# A nanobody against a Campylobacterota HPt domain-containing protein

Our target was an HPt domain-containing protein from Campylobacterota: MGTLMKESLDIAAEKFKSFGFNEEQINQLLATGKRDLEQEIEKLKTLLAEDSFNHEKINQSLHAIKGLLYNLGNNEAGDIMAELKNNQDSSEQINKIKKTLNL

Our starting nanobody, numbered sequentially along the chain, was: EVQLVESGGGLVQPGGSLRLSCAASGFTDDDGISYWVRQAPGKGLEWVATIFQIWGLTYYVDSVKGRFTISRDNAKKSLYLQMNSLRAEDTAVYYCARDGSYYDSSGNFHGGKVYRGQGTLVTVSS

Modelled complex:
């Protein structure tokens, strides 16, 4: 699952506990967040494997990943996604995405 | 640059209702967690309600379940707390909060912060 997933779920568990959520609520949110983040990362991997890059779809995927990371409380990783989304150099953007997400 | 401005507080009798609003401006996107906390006189901050917009999920502290409803209008960039069946123990300053990021007018990125408004006072008293 990668270091980003483990880091984000660990952060989310602590943040939701600080809100006062019970164990069932936390487990449900962690499962939902894990499923959605896995799905969006897999979508991005598919886009990055294409012969020519669809940069609008790549930016949409980065936007979705950013939102999921923020909702898991991983604000630092979310900020990195926001910065990648706004990069204008398409070739440099793709290389940074692959490095950041270990793809 | 970024602002969260609460409104809608006031004096209300037990059993009454109030609707708190929180207008957000200056944020680049709507993705952060949005929530309400409150501080009763002489006490610390207590979490009240959270909305996870992406998942359409809401959570409440047990003492307000069934009486309070959190909602968000992304088009108006506003967060709401509908408070019904108010009790004396609901007396507090209510703050809206969110995580978020934005680019300022000079293009500088600001992120990884929790933003909180100035608060709006709710007094529930006969």
């Amino acid at each position: 699952m990668g270091t980003l997933m483990k880091e984000s779920l660990d952060i989310a568990a602590e943040k939701f506990k600080s809100f006062g959520f019970n164990e069932e609520q936390i487990n449900q949110l962690l499962a939902t967040g894990k499923r959605d983040l896995e799905q969006e990362i897999e979508k991005l991997k598919t886009l990055l494997a294409e012969d020519s890059f669809n940069h609008e779809k790549i930016n949409q995927s980065l936007h979705a990943i950013k939102g999921l990371l923020y909702n898991l409380g991983n604000n630092e990783a979310g900020d990195i996604m926001a910065e990648l989304k706004n990069n204008q150099d398409s070739s440099e953007q793709i290389n940074k995405i692959k490095k950041t997400l270990n793809l | 640059e970024v602002q969260l401005v609460e409104s809608g507080g006031g004096l209300v009798q037990p059993g009454g209702s109030l609707r708190l609003s929180c207008a957000a401006s200056g944020f680049t996107d709507d993705d952060g967690i949005s929530y309400w906390v409150r501080q009763a006189p002489g006490k610390g901050l207590e979490w009240v309600a959270t909305i996870f917009q992406i998942w359409g999920l809401t959570y409440y502290v047990d003492s307000v379940k069934g009486r309070f409803t959190i909602s968000r209008d992304n088009a108006k960039k506003s967060l709401y707390l509908q408070m019904n069946s108010l009790r004396a123990e609901d007396t507090a300053v209510y703050y809206c909060a969110r995580d978020g990021s934005y680019y300022d007018s000079s293009g500088n990125f600001h992120g990884g912060k929790v933003y909180r408004g100035q608060g709006t006072l709710v007094t529930v008293s006969s």

All the structures and binding outcomes here were computational predictions, and none was measured.

## The CDR3 and CDR2 contacts

Our first mutant carried D99F in the binder's CDR3, and its predicted binding deteriorated sharply from that of the starting design, our first reference. Asp99 had formed a salt bridge with target Lys15 and rested against target Asn75. With phenylalanine, no reliable bound arrangement emerged, plausibly because a bulky, neutral ring could not replace the lysine's charge partner.

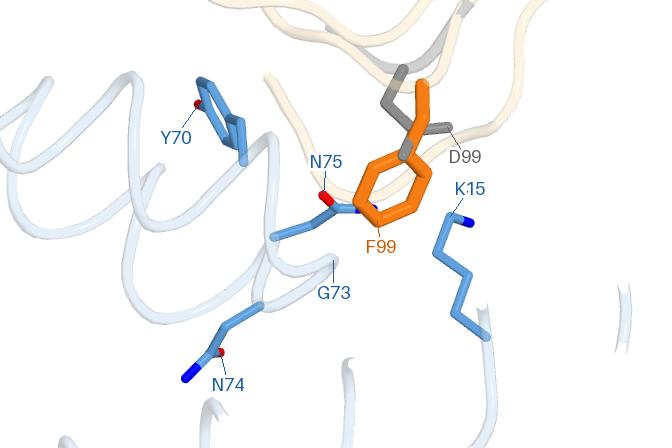
D99F is overlaid on the earlier pose near target Lys15 and Asn75, with the old side chain gray, the new one orange and target residues blue. In every panel, a dashed line is a polar contact in that particular model; only those that persist from model to model count as bonds in the text.

Against the reference, F52V in CDR2 likely lost on binding, and by a wide margin. The binder's Phe52 had touched target Phe16, Phe21, Leu29 and Asn71, a mostly hydrophobic patch. The mutant could not be placed with confidence, and valine was probably too short to fill that space.

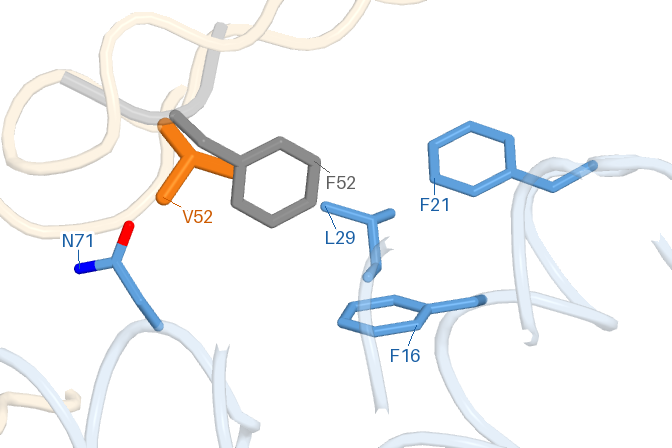
F52V is overlaid on the earlier pose among target Phe16, Phe21, Leu29 and Asn71.

Next came G112P in CDR3, and the prediction came back better than the reference. Gly112 had made a backbone hydrogen bond to target Asp79, whereas proline lay against target Tyr70 and Asn75. The salt bridge from binder Asp29 to target Lys66 also disappeared. New packing, and perhaps a stiffer loop, apparently outweighed both losses. This mutant became the reference.

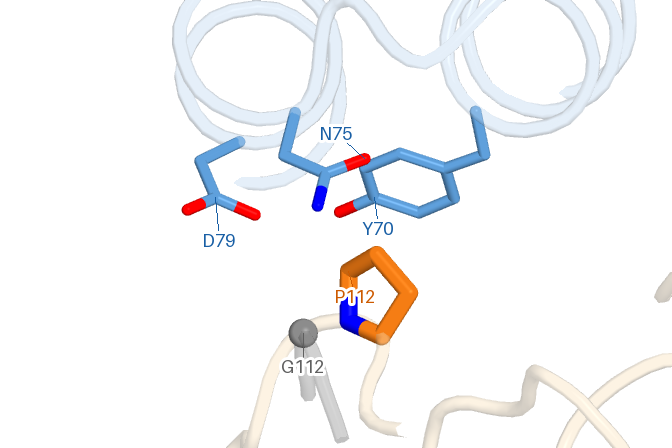
G112P is shown near target Tyr70, Asn75 and Asp79, with the old binder overlaid on the new pose.

In terms of binding, F52Y presumably made the nanobody far inferior to this new reference. Phe52 had still nestled against target Phe16, Phe21 and Leu29, but tyrosine gave no dependable complex. The only addition was a hydroxyl, which suggested that the patch lacked room or a hydrogen-bond partner for it.

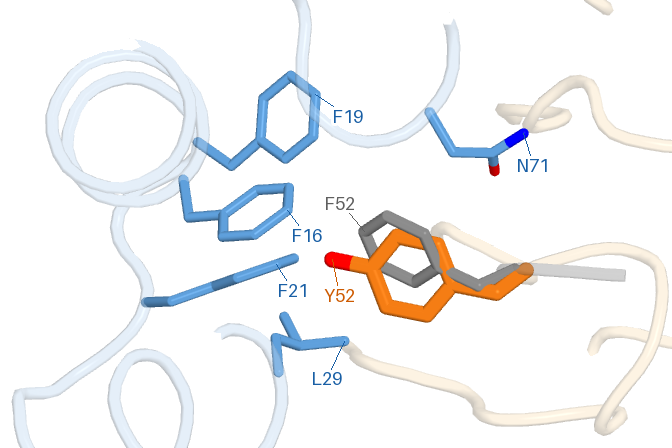
F52Y is overlaid on the earlier pose beside target Phe16, Phe19, Phe21 and Leu29.

The D99R mutant was predicted to bind the target much worse than the reference. Where aspartate had paired with target Lys15, arginine left the binder without a convincing placement. Reversing the charge probably turned an attraction into a repulsion.

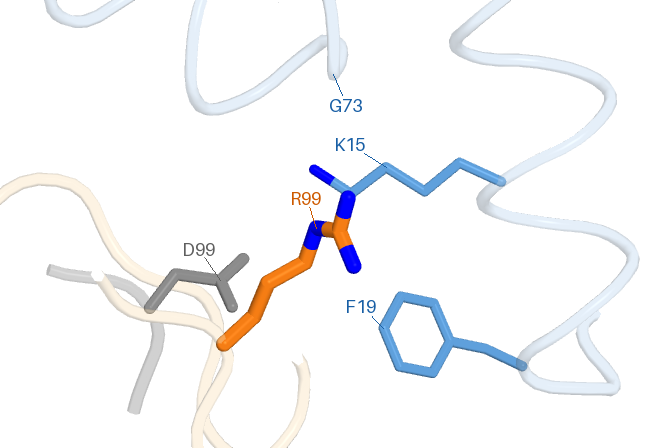
D99R is shown with target Lys15, Phe19 and Gly73.

Judged against the reference, the F52P mutant's modelled hold on the target was far looser. The aromatic ring that had met target Phe16, Phe21 and Leu29 was gone, and the binding geometry became uncertain. Proline offered little reach toward that patch and may also have distorted the CDR2 backbone.

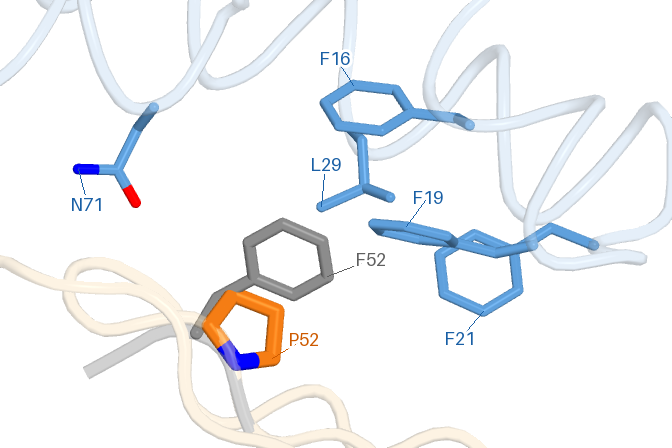
F52P is overlaid on the earlier pose near target Phe16, Phe21 and Leu29.

After F52L, predicted binding also deteriorated greatly relative to the reference. Leucine still touched target Phe16, Phe21 and Leu29, although the backbone hydrogen bond between binder Asp31 and target Asn71 was lost. So keeping the same hydrophobic neighbours was not enough. The broad, flat phenyl ring seemed to supply a fit that a branched chain could not.

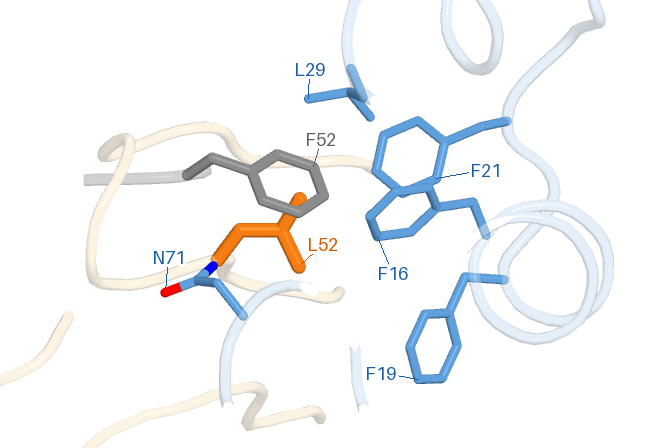
F52L is shown among target Phe16, Phe21, Leu29 and Asn71.

Against the reference, D99E likely won on binding, and by a wide margin. Both aspartate and glutamate formed the salt bridge with target Lys15, so the contacts alone did not explain the gain. Glutamate's extra methylene may have let the charges meet at a better distance or with less strain. The reference now carried both G112P and D99E.

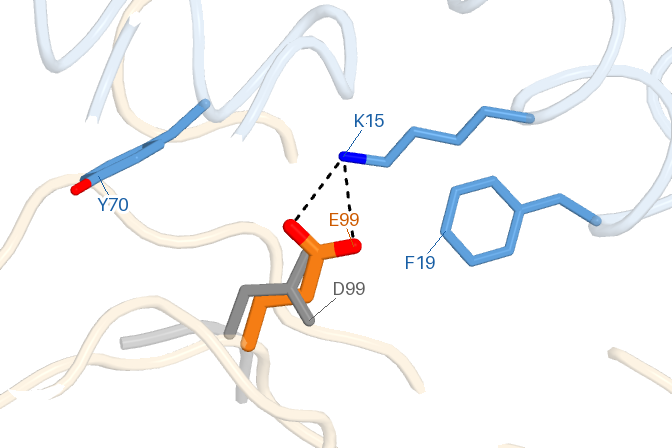
D99E is shown with target Lys15, Phe19 and Tyr70.

For L57K in CDR2, the computed comparison with that reference came out worse. Leu57 had only grazed target Leu29 and Thr32, while lysine settled against Thr32. Elsewhere, binder Trp55 gained contact with target Leu72, and binder Ile33 lost contact with target Phe19. These mixed changes gave no clear cause, though a charge beside the hydrophobic patch may have been costly.

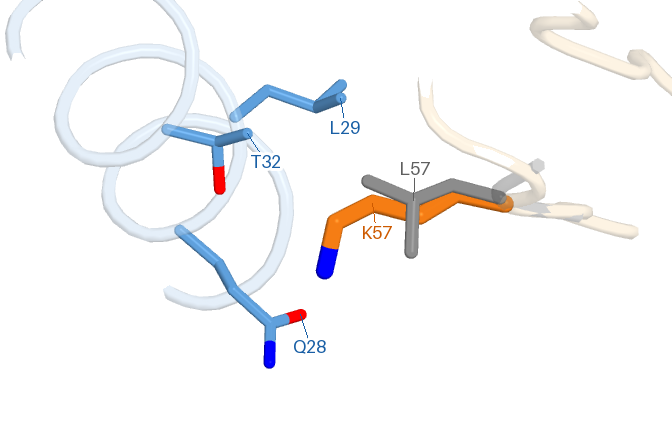
L57K is shown beside target Gln28, Leu29 and Thr32.

The substitution E99A presumably left the binder far inferior to the reference at binding. Alanine removed the carboxylate that had paired with target Lys15, and no trustworthy complex emerged. Because alanine was small, crowding was an unlikely explanation. Together with phenylalanine and arginine, it pointed to a need for the negative charge itself.

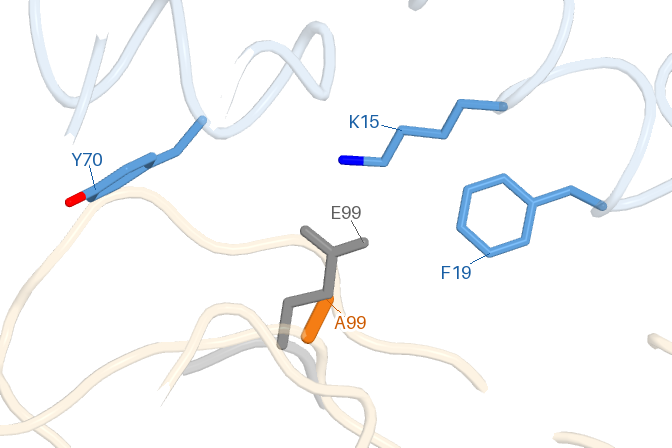
E99A is overlaid on the earlier pose near target Lys15, Phe19 and Tyr70.

The Y103F mutant, altered further along CDR3, was expected to bind about as well as the reference. Tyr103 had hydrogen-bonded to target Asn86 in the starting design, but by now it had no consistent target contact, and neither did phenylalanine. The hydroxyl therefore seemed dispensable in this background. The reference kept its tyrosine.

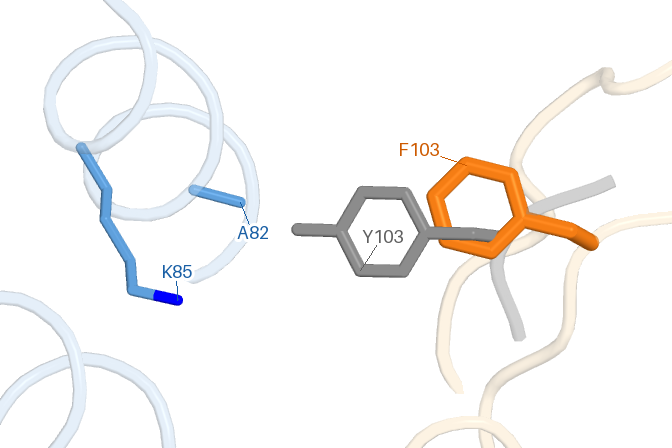
Y103F is shown with target Ala82 and Lys85.

## CDR2 beside target Leu68 and Asn71

With I54L, the binder's modelled hold was neither firmer nor looser than that of the reference. Isoleucine and leucine both sat against target Leu68 and Asn71. This position apparently tolerated different branching when size and hydrophobicity were preserved. Ile54 stayed in the reference.

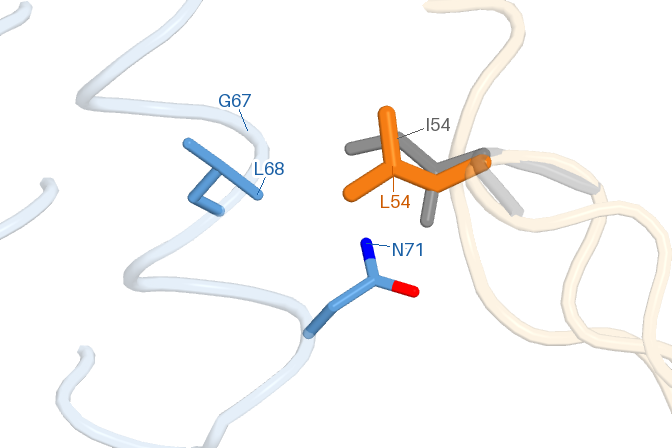
I54L is shown beside target Gly67, Leu68 and Asn71.

Predicted binding after I54T deteriorated steeply from the reference. Threonine formed a hydrogen bond to target Asn71 but gave up isoleucine's packing against that residue and target Leu68. Binder Asp31 also lost its backbone hydrogen bond to the same asparagine. The new polar contact was apparently poor compensation for those losses.

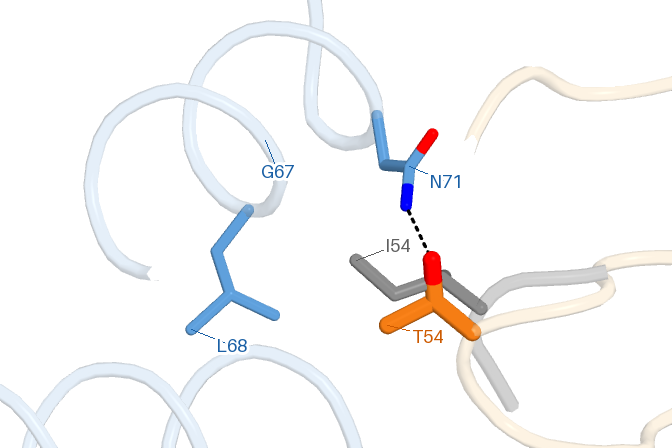
I54T is shown with target Gly67, Leu68 and Asn71.

Set against the reference, I54V likely lost on binding, though less heavily. Valine, one carbon smaller than isoleucine, kept the contact with target Asn71 but no longer reached target Leu68. Binder Trp55 picked up target Leu72 without rescuing the result. Both substitutions here that lost Leu68 fared worse, suggesting that reaching it mattered.

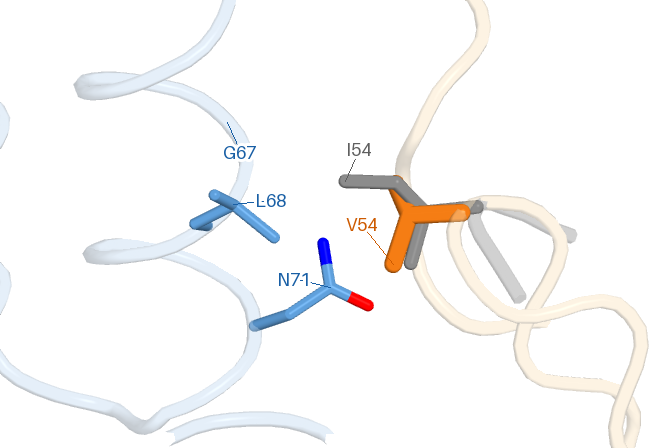
I54V is shown near target Gly67, Leu68 and Asn71.

## CDR1 beside target Asn71

For G32D, the prediction came back better than the reference. Gly32 had made no lasting target contact, and aspartate only brushed target Asn71, while binder Ile33 lost its contact with target Phe19. Those changes did not explain the improvement, although replacing a flexible glycine may have steadied CDR1. The substitution was carried into the reference.

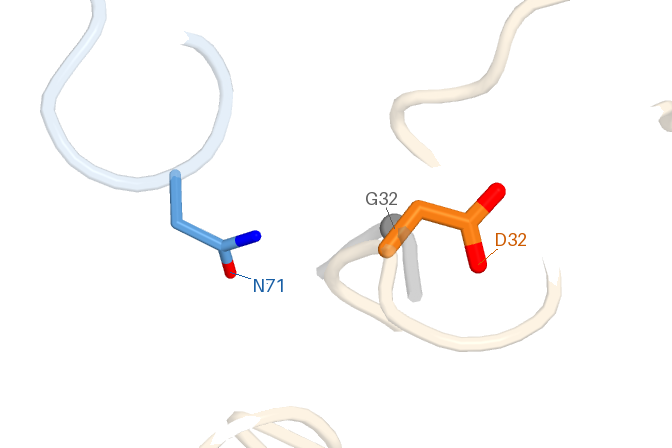
G32D is shown beside target Asn71.

Judged against that reference, the I33P mutant's predicted hold was far looser. Ile33 had leaned on target Asn71, whereas the mutant had no well-defined position on the target. Proline restricted the backbone and removed an amide hydrogen, so it may have disturbed the loop as well as the side-chain contact. Isoleucine was retained.

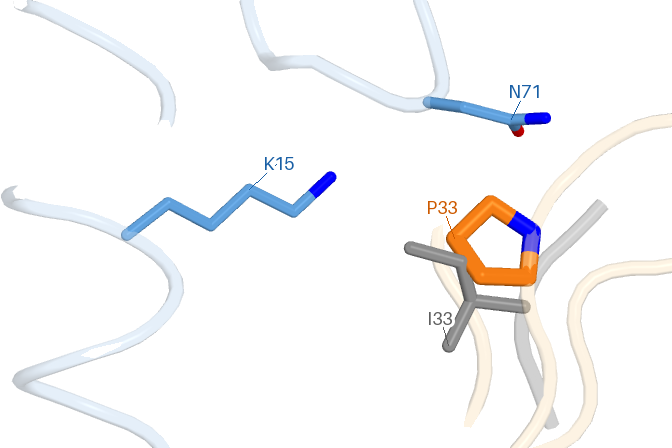
I33P is overlaid on the reference residue near target Lys15 and Asn71.

## The interface as a whole

The best design in the series combined G32D, D99E and G112P: EVQLVESGGGLVQPGGSLRLSCAASGFTDDDDISYWVRQAPGKGLEWVATIFQIWGLTYYVDSVKGRFTISRDNAKKSLYLQMNSLRAEDTAVYYCAREGSYYDSSGNFHGPKVYRGQGTLVTVSS

It was predicted to bind far better than the starting nanobody, and its interface was modelled with confidence. The salt bridge between binder Asp29 and target Lys66, which had disappeared with G112P, was present again.

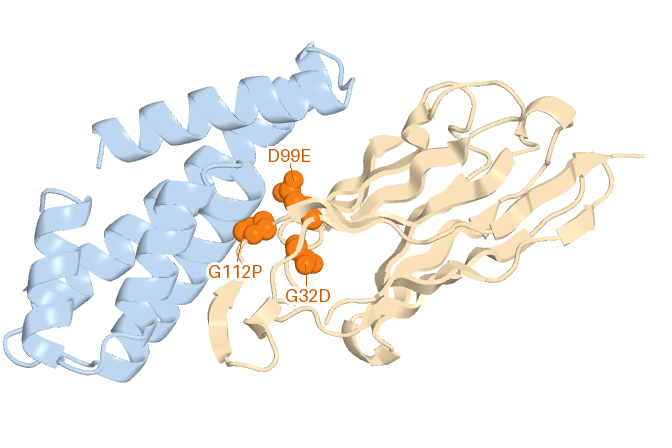
The whole final complex is shown with the target pale blue, the binder pale orange and the side chains from G32D, D99E and G112P as orange spheres.

So what did this target want from a binder? The predictions favored an acid at binder position 99 opposite target Lys15, with glutamate well ahead of aspartate. They favored phenylalanine at 52, which in the final complex met target Phe16, Phe19, Phe21 and Leu29. At 54, they favored a hydrophobic side chain long enough to reach target Leu68, either isoleucine or leucine. Proline at 112, against target Tyr70 and Asn75, did better than glycine, as did aspartate at 32 for less obvious reasons.

The binder's Trp55 and Tyr59 also packed broadly in the final model, with hydrogen bonds to target Asp36 and Gln28 respectively, but neither was varied, so their requirements remained untested.

The predictions argued against a neutral or positive residue at binder position 99, a smaller or hydroxyl-bearing one at 52, and a shorter or polar one at 54, as well as lysine at 57 and proline at 33. Above all, they favored closely fitted hydrophobic side chains in CDR2 together with a glutamate in CDR3 paired with target Lys15.